# Fitting a minibinder to a YhcH/YjgK/YiaL family protein

The binder covers a patch of beta strands and neighboring loops, where small and hydrophobic side chains lie among polar and charged ones. This surface belongs to a YhcH/YjgK/YiaL family protein from Coriobacteriia.

Target sequence: MIKDHISNAARYAGLPEGFQQALAFLQRDDLGSLECGRVDIAEGVFANIASYEPVPQDRKQYEQHFEYADVQFVVEGSEFLIEAPCDPDDYRDQALEGDCALCDDPGSVPSIVHLQAGTFAIVWPGEAHKPGLSDGLFRGTVKKVVVKVRV

Starting minibinder, 67 residues: SDEEGKRLFQRQFFAGGMISPTVFANAISAPERLTPAQRARLREIAERLRDDPEERPVYEFLMRRLQ

Structure prediction before any mutation:
């Protein structure tokens, strides 16, 4: 997993083209005005745009992806993203449609990432993560963009 | 209305955790991208809402996307 501010996107110029397309999309001036839904960016690269109120972590399960990496970006508001080490092969059979497996708690010690406006995280295939969590500080609606990059 | 159904669907998607963000985004603005499995999942959700008057706008929203 990578976490950084979008102003540091140039650090990641060595990543495959799909990530460059994702980071460029996240730097659009009109990003905050895009409606919820899907935006196709390039072959194997698309964005999911949503708005929501973050929830306590006990209201969500961990999820994993196997075909796509996530570039998770907060436009407005703030949330926690939790990642817990796991063996992805333990969860591959639980994959739902849309490249998403819901999984039980891996039982490992999690890392906590605070995503604020302008912050992104890259979640690699096989990383068990739980996004959209209340940080206990922000009250309101998070605007979230998740760019999916096929790997 | 379709807008009311859309807003309620967004709330239920997040609170319930019943669908992936991609299925949610496709239903909102790209229903032609729904795979047969994704359509079946949304139909399953719609069936649970059929007889709930408070959820009628979400049911109708989903049925319009599912044909």
């Amino acid at each position: 997993m990578i976490k950084d501010h979008i102003s540091n996107a140039a650090r990641y110029a060595g990543l495959p083209e799909g990530f460059q397309q994702a980071l460029a999309f996240l730097q659009r001036d009109d990003l905050g005005s895009l409606e919820c839904g899907r935006v196709d960016i390039a072959e194997g690269v698309f964005a999911n745009i949503a708005s929501y109120e973050p929830v306590p972590q006990d209201r969500k399960q961990y999820e994993q992806h196997f075909e796509y990496a996530d570039v998770q970006f907060v436009v407005e508001g703030s949330e926690f993203l939790i990642e817990a080490p796991c063996d992805p092969d333990d969860y591959r059979d639980q994959a739902l449609e849309g490249d998403c497996a819901l999984c039980d708690d891996p039982g490992s010690v999690p890392s906590i990432v605070h995503l604020q406006a302008g912050t992104f995280a890259i979640v690699w295939p096989g990383e068990a993560h739980k996004p959209g969590l209340s940080d206990g500080l922000f009250r309101g609606t998070v605007k979230k963009v998740v760019v999916k990059v096929r790997v | 209305s379709d807008e009311e159904g859309k807003r309620l669907f967004q709330r239920q998607f997040f609170a319930g955790g019943m669908i992936s963000p991609t299925v949610f985004a496709n239903a909102i603005s790209a229903p032609e991208r729904l795979t047969p499995a994704q359509r079946a999942r949304l139909r399953e959700i719609a069936e649970r809402l059929r007889d709930d008057p408070e959820e009628r706008p979400v049911y109708e929203f989903l049925m319009r996307r599912l044909q």

Every structure and every effect on binding described here is predicted by computation, not measured.

## Round 1

Problem: The starting design has no reliable placement on the target, so its contacts are unknown. What comes of swapping Thr22 to Glu and Ile28 to Tyr in its second helix?

Solution: The variant ranks lower and is dropped. It also lacks a reliable placement, so no contacts explain the loss.

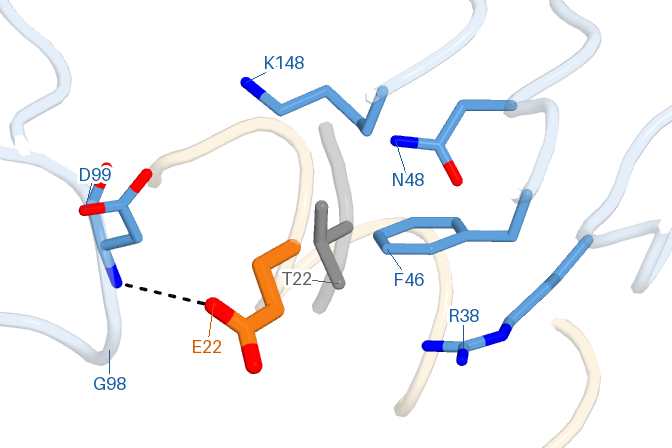
Thr22 to Glu, with the old side chain gray, the new one orange, and target residues including Arg38, Phe46 and Asn48 blue. Dashes in these pictures mark polar contacts in a single prediction; the discussion ignores those that don't recur across predictions.

## Round 2

Problem: Still without known contacts, how does the starting design respond to Phe13 to Val in helix 1 and Pro21 to Asp in helix 2?

Solution: It ranks far higher, and both swaps are kept. Asp21 hydrogen-bonds to target Asn48, rests against Asn48 and Val146, and forms a salt bridge with Lys148. Val13 makes no lasting contact, so the new carboxylate is the likelier anchor, though neither swap is tested alone.

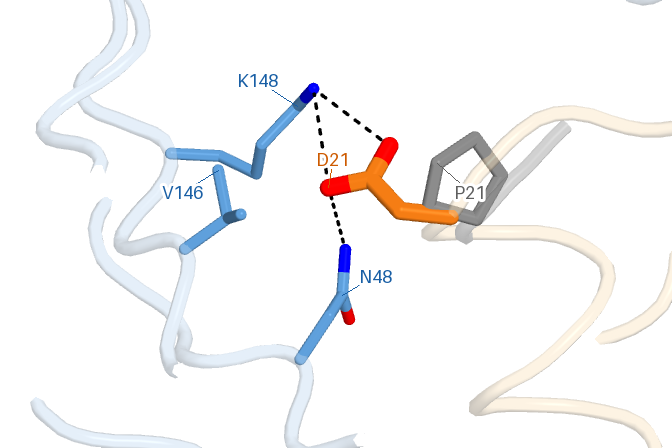
Pro21 to Asp, with target Asn48, Val146 and Lys148.

## Round 3

Problem: In helix 2, Ala25 nestles against target Gly37, Arg38 and Asn48, while Ser29 hydrogen-bonds to the Arg38 backbone. What about Ala25 to Leu with Ser29 to Asn?

Solution: The predicted loss is large, and the binder no longer settles in a definite position. Both side chains grow, probably beyond the room available between helix and strands.

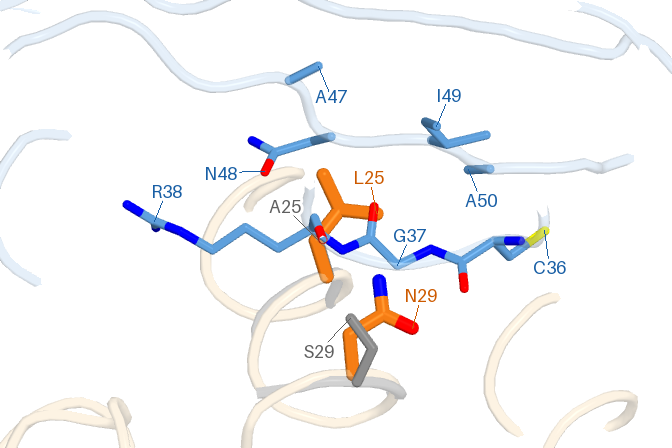
Ala25 to Leu and Ser29 to Asn, overlaid on the earlier pose near target Gly37, Arg38 and Asn48.

## Round 4

Problem: Arg7 in helix 1 has no regular partner, Phe24 in helix 2 meets target Ala50, and loop residue Ala30 meets target Arg38. How do Arg7 to Glu, Phe24 to Trp and Ala30 to Asn fare?

Solution: Together they rank far lower. Trp24 still reaches Ala50, but Asn30 only grazes Arg38. The bulkier ring or the looser loop contact could be responsible.

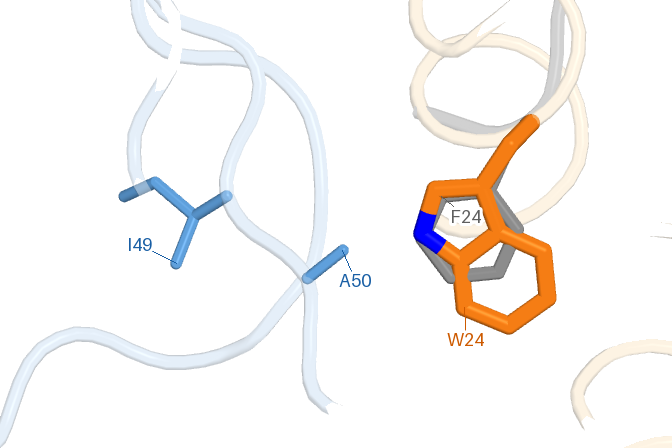
Phe24 to Trp, with target Ile49 and Ala50.

## Round 5

Problem: Gln10 in helix 1 leans on target Ser51 and hydrogen-bonds to its backbone, while Asp21 engages target Asn48, Val146 and Lys148. What follows from Gln10 to Asn and Asp21 to Glu?

Solution: The design is less likely to bind, by the model. Asn10 keeps only the hydrogen bond. Glu21 retains the packing but loses its hydrogen bond and salt bridge, and its extra length seems to carry negative charge too near target Glu63 and Asp70.

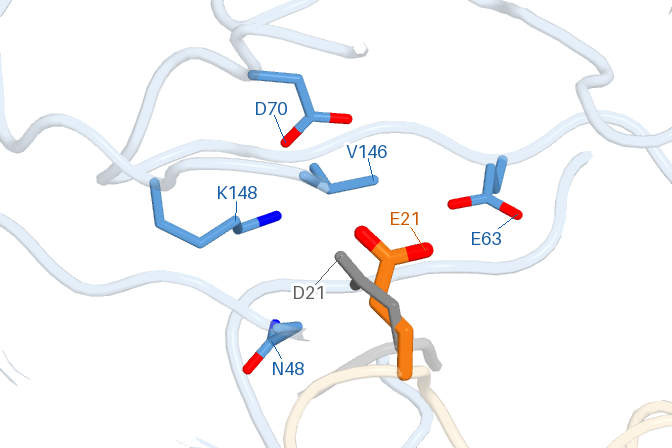
Asp21 to Glu, with target Asn48, Glu63, Asp70 and Lys148.

## Round 6

Problem: Gln10 contacts target Ser51, while Arg7 and helix 4's Glu55 have no consistent target partner. What do Arg7 to Glu, Gln10 to Ser and Glu55 to Leu bring?

Solution: They bring a predicted gain, and all three carry forward. Ser10 keeps the bond to the Ser51 backbone, and binder Ile28 now meets target Cys36. The compact serine may let the binder sit closer, but its share cannot be separated from the others.

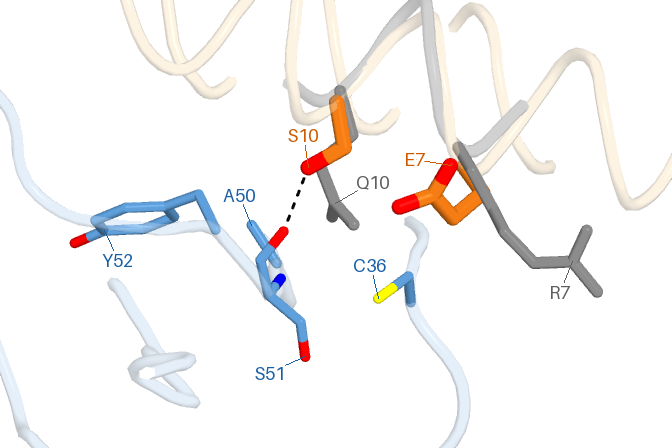
Gln10 to Ser and Arg7 to Glu, with target Cys36, Ser51 and Tyr52.

## Round 7

Problem: Val23 in helix 2 rests on target Glu97, which Arg41 in helix 3 just brushes. What happens with Val23 to His and Arg41 to Ser?

Solution: The pair is computed to be strongly unfavorable. Neither new residue holds a target contact, binder Ser20 loses its hydrogen bonds to Glu97, and Asp21 leaves target Val146. Valine may help seat the Glu97 loop for its neighbors.

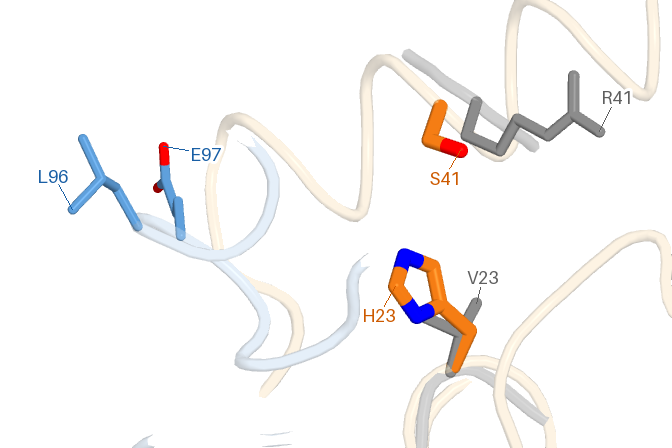
Val23 to His and Arg41 to Ser, with target Leu96 and Glu97.

## Round 8

Problem: Phe24 covers target Ala50, and Gln38 in helix 3 lies against target Glu97. Where do Phe24 to Leu and Gln38 to Arg place the design?

Solution: It ranks far lower than the best design so far. Both positions keep their partners, yet the Ser20 bonds to Glu97 and the Asp21 contact with target Val146 disappear. A change in shape or charge may shift the binder.

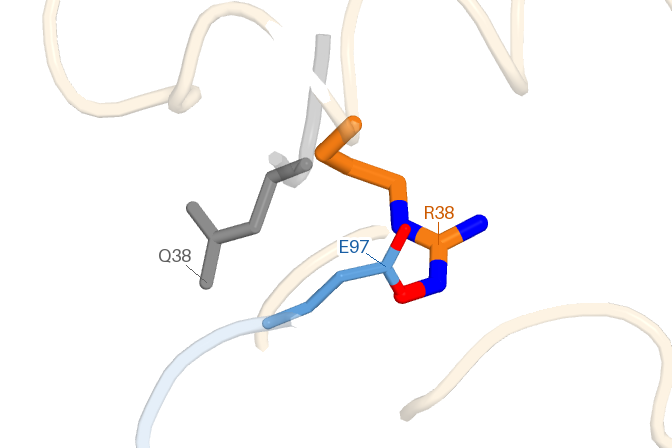
Gln38 to Arg, with target Glu97.

## Round 9

Problem: Val23 touches target Glu97. Binder loop residue Arg33 forms a salt bridge with target Asp40 and lies along target Arg38 despite their like charges. What of Val23 to Met with Arg33 to Pro?

Solution: By the model, binding is much less likely. Met23 leaves Glu97, while Pro33 gives up the salt bridge and hardly reaches Arg38. Binder Ser20 and Asp21 lose the same contacts as in round 7, again suggesting a role for valine, though proline may also distort the loop.

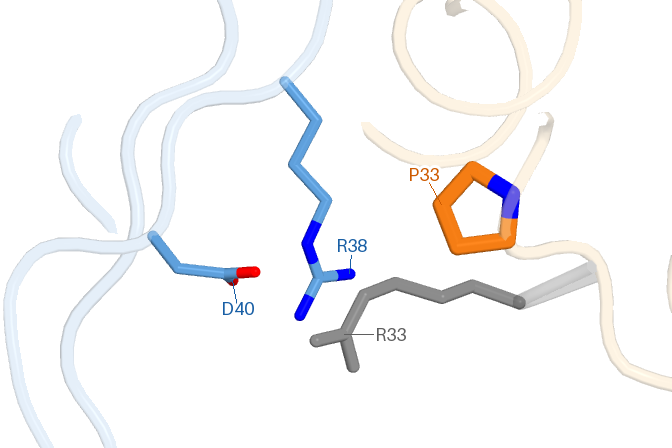
Arg33 to Pro, with target Arg38 and Asp40.

## Round 10

Problem: Asp21 pairs with target Lys148, although it now also sits near target Glu63, and Arg33 pairs with target Asp40. How do Asp21 to Tyr and Arg33 to Trp compare?

Solution: A large predicted loss follows, with no dependable placement. Neither aromatic side chain can replace a salt bridge, and their bulk probably adds to the cost.

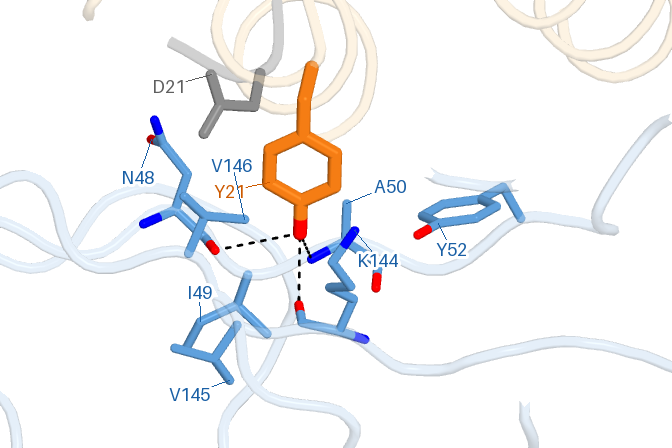
Asp21 to Tyr, with target Asn48, Ala50, Tyr52 and Val146.

## Round 11

Problem: Ala25 sits against target Gly37, Arg38 and Asn48, and Ser29 bonds to the Arg38 backbone. What is the effect of Ala25 to Pro and Ser29 to Ala?

Solution: The variant ranks far lower and cannot be placed with confidence. Proline tends to disrupt helices and alanine lacks serine's hydroxyl, so either could undo this close fit.

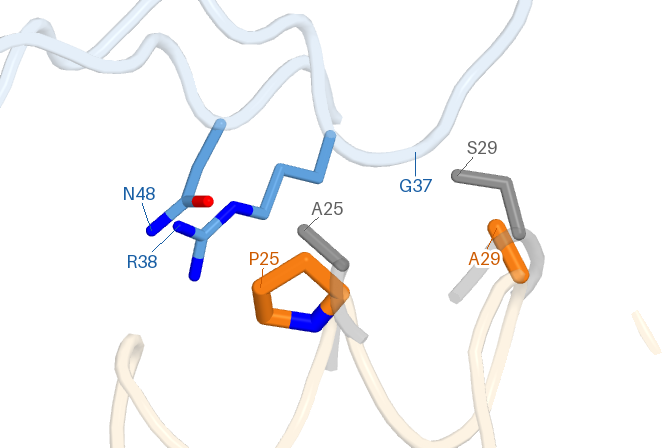
Ala25 to Pro and Ser29 to Ala, with target Gly37, Arg38 and Asn48.

## Round 12

Problem: Gly16 in helix 1 skims target Arg59 and Lys60, Phe24 meets target Ala50, and Leu55 has no lasting contact. What do Gly16 to Ala, Phe24 to Tyr and Leu55 to Glu do?

Solution: The ranking is essentially unchanged, and the swaps are not kept. Tyr24 adds a contact with target Cys36, while the other positions behave as before. The swaps may each be neutral, or their effects may cancel.

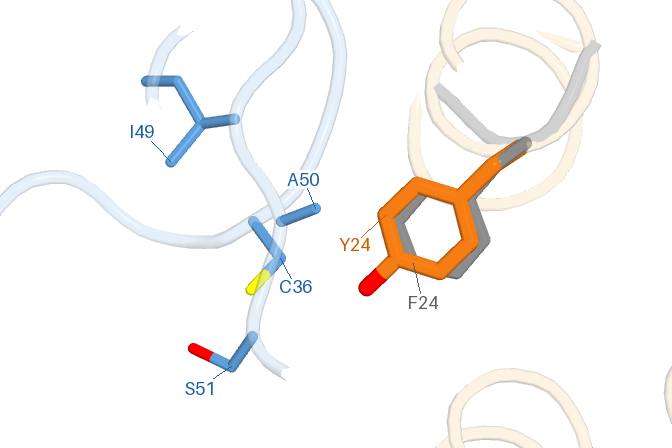
Phe24 to Tyr, with target Cys36 and Ala50.

## Round 13

Problem: Ala15 in helix 1 lightly touches target Tyr52, Glu53, Val55 and Lys60. Loop residue Ser20 hydrogen-bonds to target Glu97 and rests on Cys100. How do Ala15 to Glu and Ser20 to Lys turn out?

Solution: They are computed to be unfavorable. Glu15 meets Tyr52, Lys20 forms a salt bridge with target Glu63, and Phe24 reaches target Cys36. These additions apparently fail to repay the lost Glu97 bonds and the lost packing of binder Asp21, Ile28 and Gln38 against target Val146, Cys36 and Glu97, respectively.

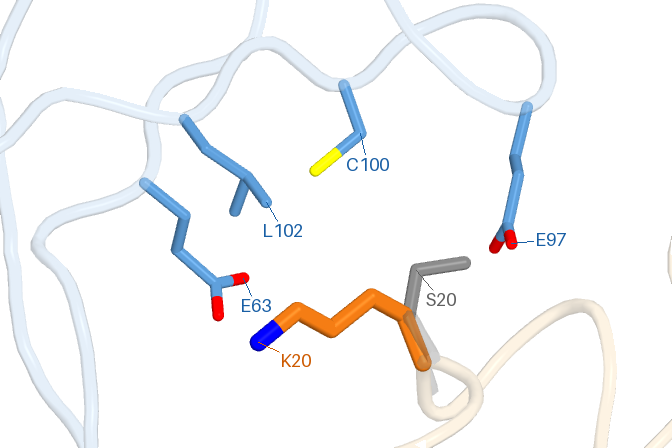
Ser20 to Lys, with target Glu63, Glu97 and Cys100.

## Round 14

Problem: Ala25 fits against target Gly37, Arg38 and Asn48, while Arg41 grazes target Glu97. What results from Ala25 to Met and Arg41 to Pro?

Solution: The design is far less likely to bind, by the model, and its position becomes uncertain. Methionine may crowd the strands, and proline may bend helix 3.

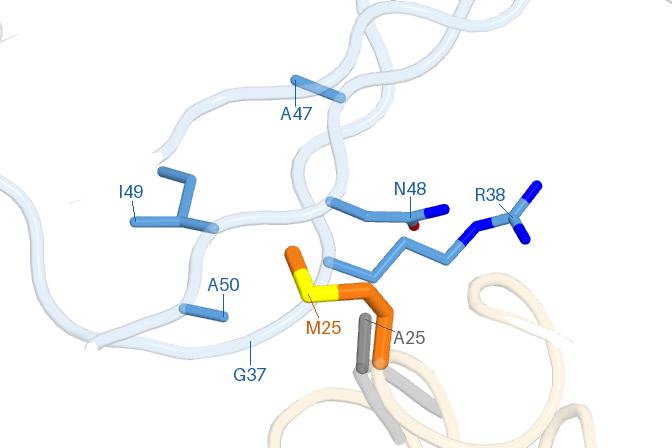
Ala25 to Met, overlaid on the earlier pose near target Gly37, Arg38 and Asn48.

## Round 15

Problem: Phe9 in helix 1 has no consistent target contact, and Phe24 lies on target Ala50. What about Phe9 to Leu with Phe24 to Tyr?

Solution: The variant ranks higher and becomes the best design so far. Leu9 has no stable partner and Tyr24 still meets Ala50, so the contacts do not explain the gain. Tyrosine also appears in the neutral round 12, and neither swap can claim the credit alone.

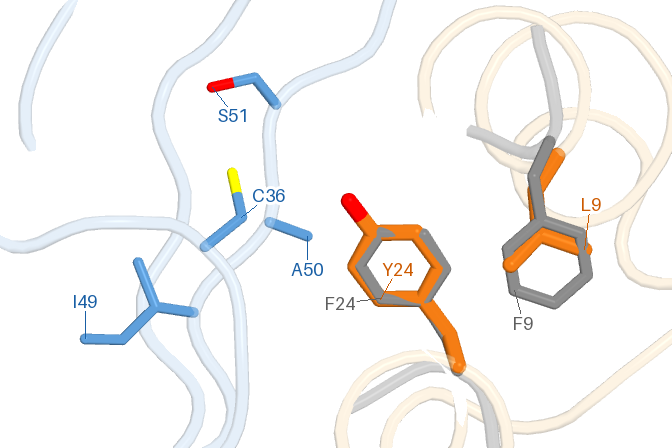
Phe24 to Tyr and Phe9 to Leu, with target Cys36, Ala50 and Ser51.

## Round 16

Problem: Phe14 in helix 1 presses on target Ala50 and Tyr52, and Ala37 in helix 3 touches target Glu97. How do Phe14 to Ala and Ala37 to Tyr fare?

Solution: The predicted loss is large. Ala14 falls out of contact, while Tyr37 stays on Glu97. Binder Ala15 gains Tyr52, but Asp21 and Ile28 lose target Val146 and Cys36, respectively. Removing the ring probably leaves a gap, and the added tyrosine may displace the binder.

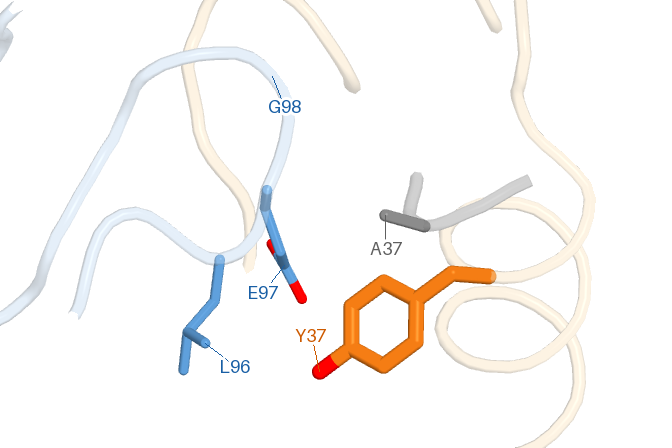
Ala37 to Tyr, with target Leu96, Glu97 and Gly98.

## What the target wants

The best design overall comes from round 15 and ranks far higher than the start. It carries Arg7 to Glu, Phe9 to Leu, Gln10 to Ser, Phe13 to Val, Pro21 to Asp, Phe24 to Tyr and Glu55 to Leu.

Final sequence: SDEEGKELLSRQVFAGGMISDTVYANAISAPERLTPAQRARLREIAERLRDDPELRPVYEFLMRRLQ

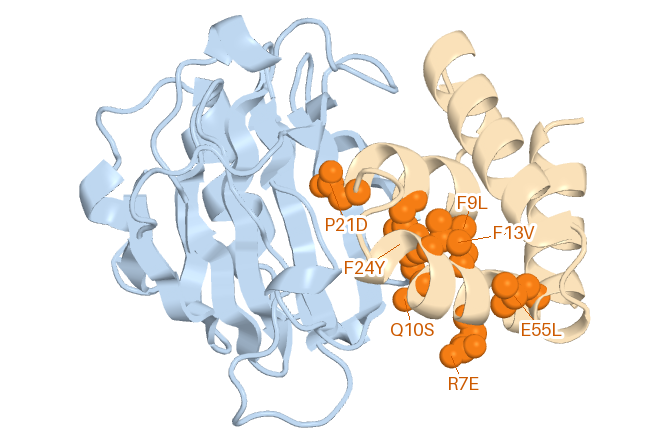
The final complex, with the target pale blue, the binder pale orange, and side chains that differ from the start as orange spheres.

The predictions favor an interface centered on binder helix 2, although combined swaps make each preference an inference. Position 21 suits a short acid that reaches target Asn48 and Lys148. Small Ala25 and Ser29 fit the strand bearing target Gly37 and Arg38. Nearby, binder Thr22 and Asn26 hydrogen-bond to target Asn48 and Arg38, respectively, and Ile28 covers target Cys36 and Gly37.

Around this center, the predictions favor Phe14 and either Tyr or Phe at position 24 over target Ala50, Ser10 bonding to the target Ser51 backbone, and Arg33 pairing with target Asp40. Binder Ser20 and Val23, joined by Ala37 and Gln38, hold target Glu97.

They disfavor bulk or proline at binder position 25, a longer acid or an aromatic at 21, larger residues at 20 and 23, and removal of the rings at 14 and 24. Even a new salt bridge can accompany a predicted loss when the contacts around it give way.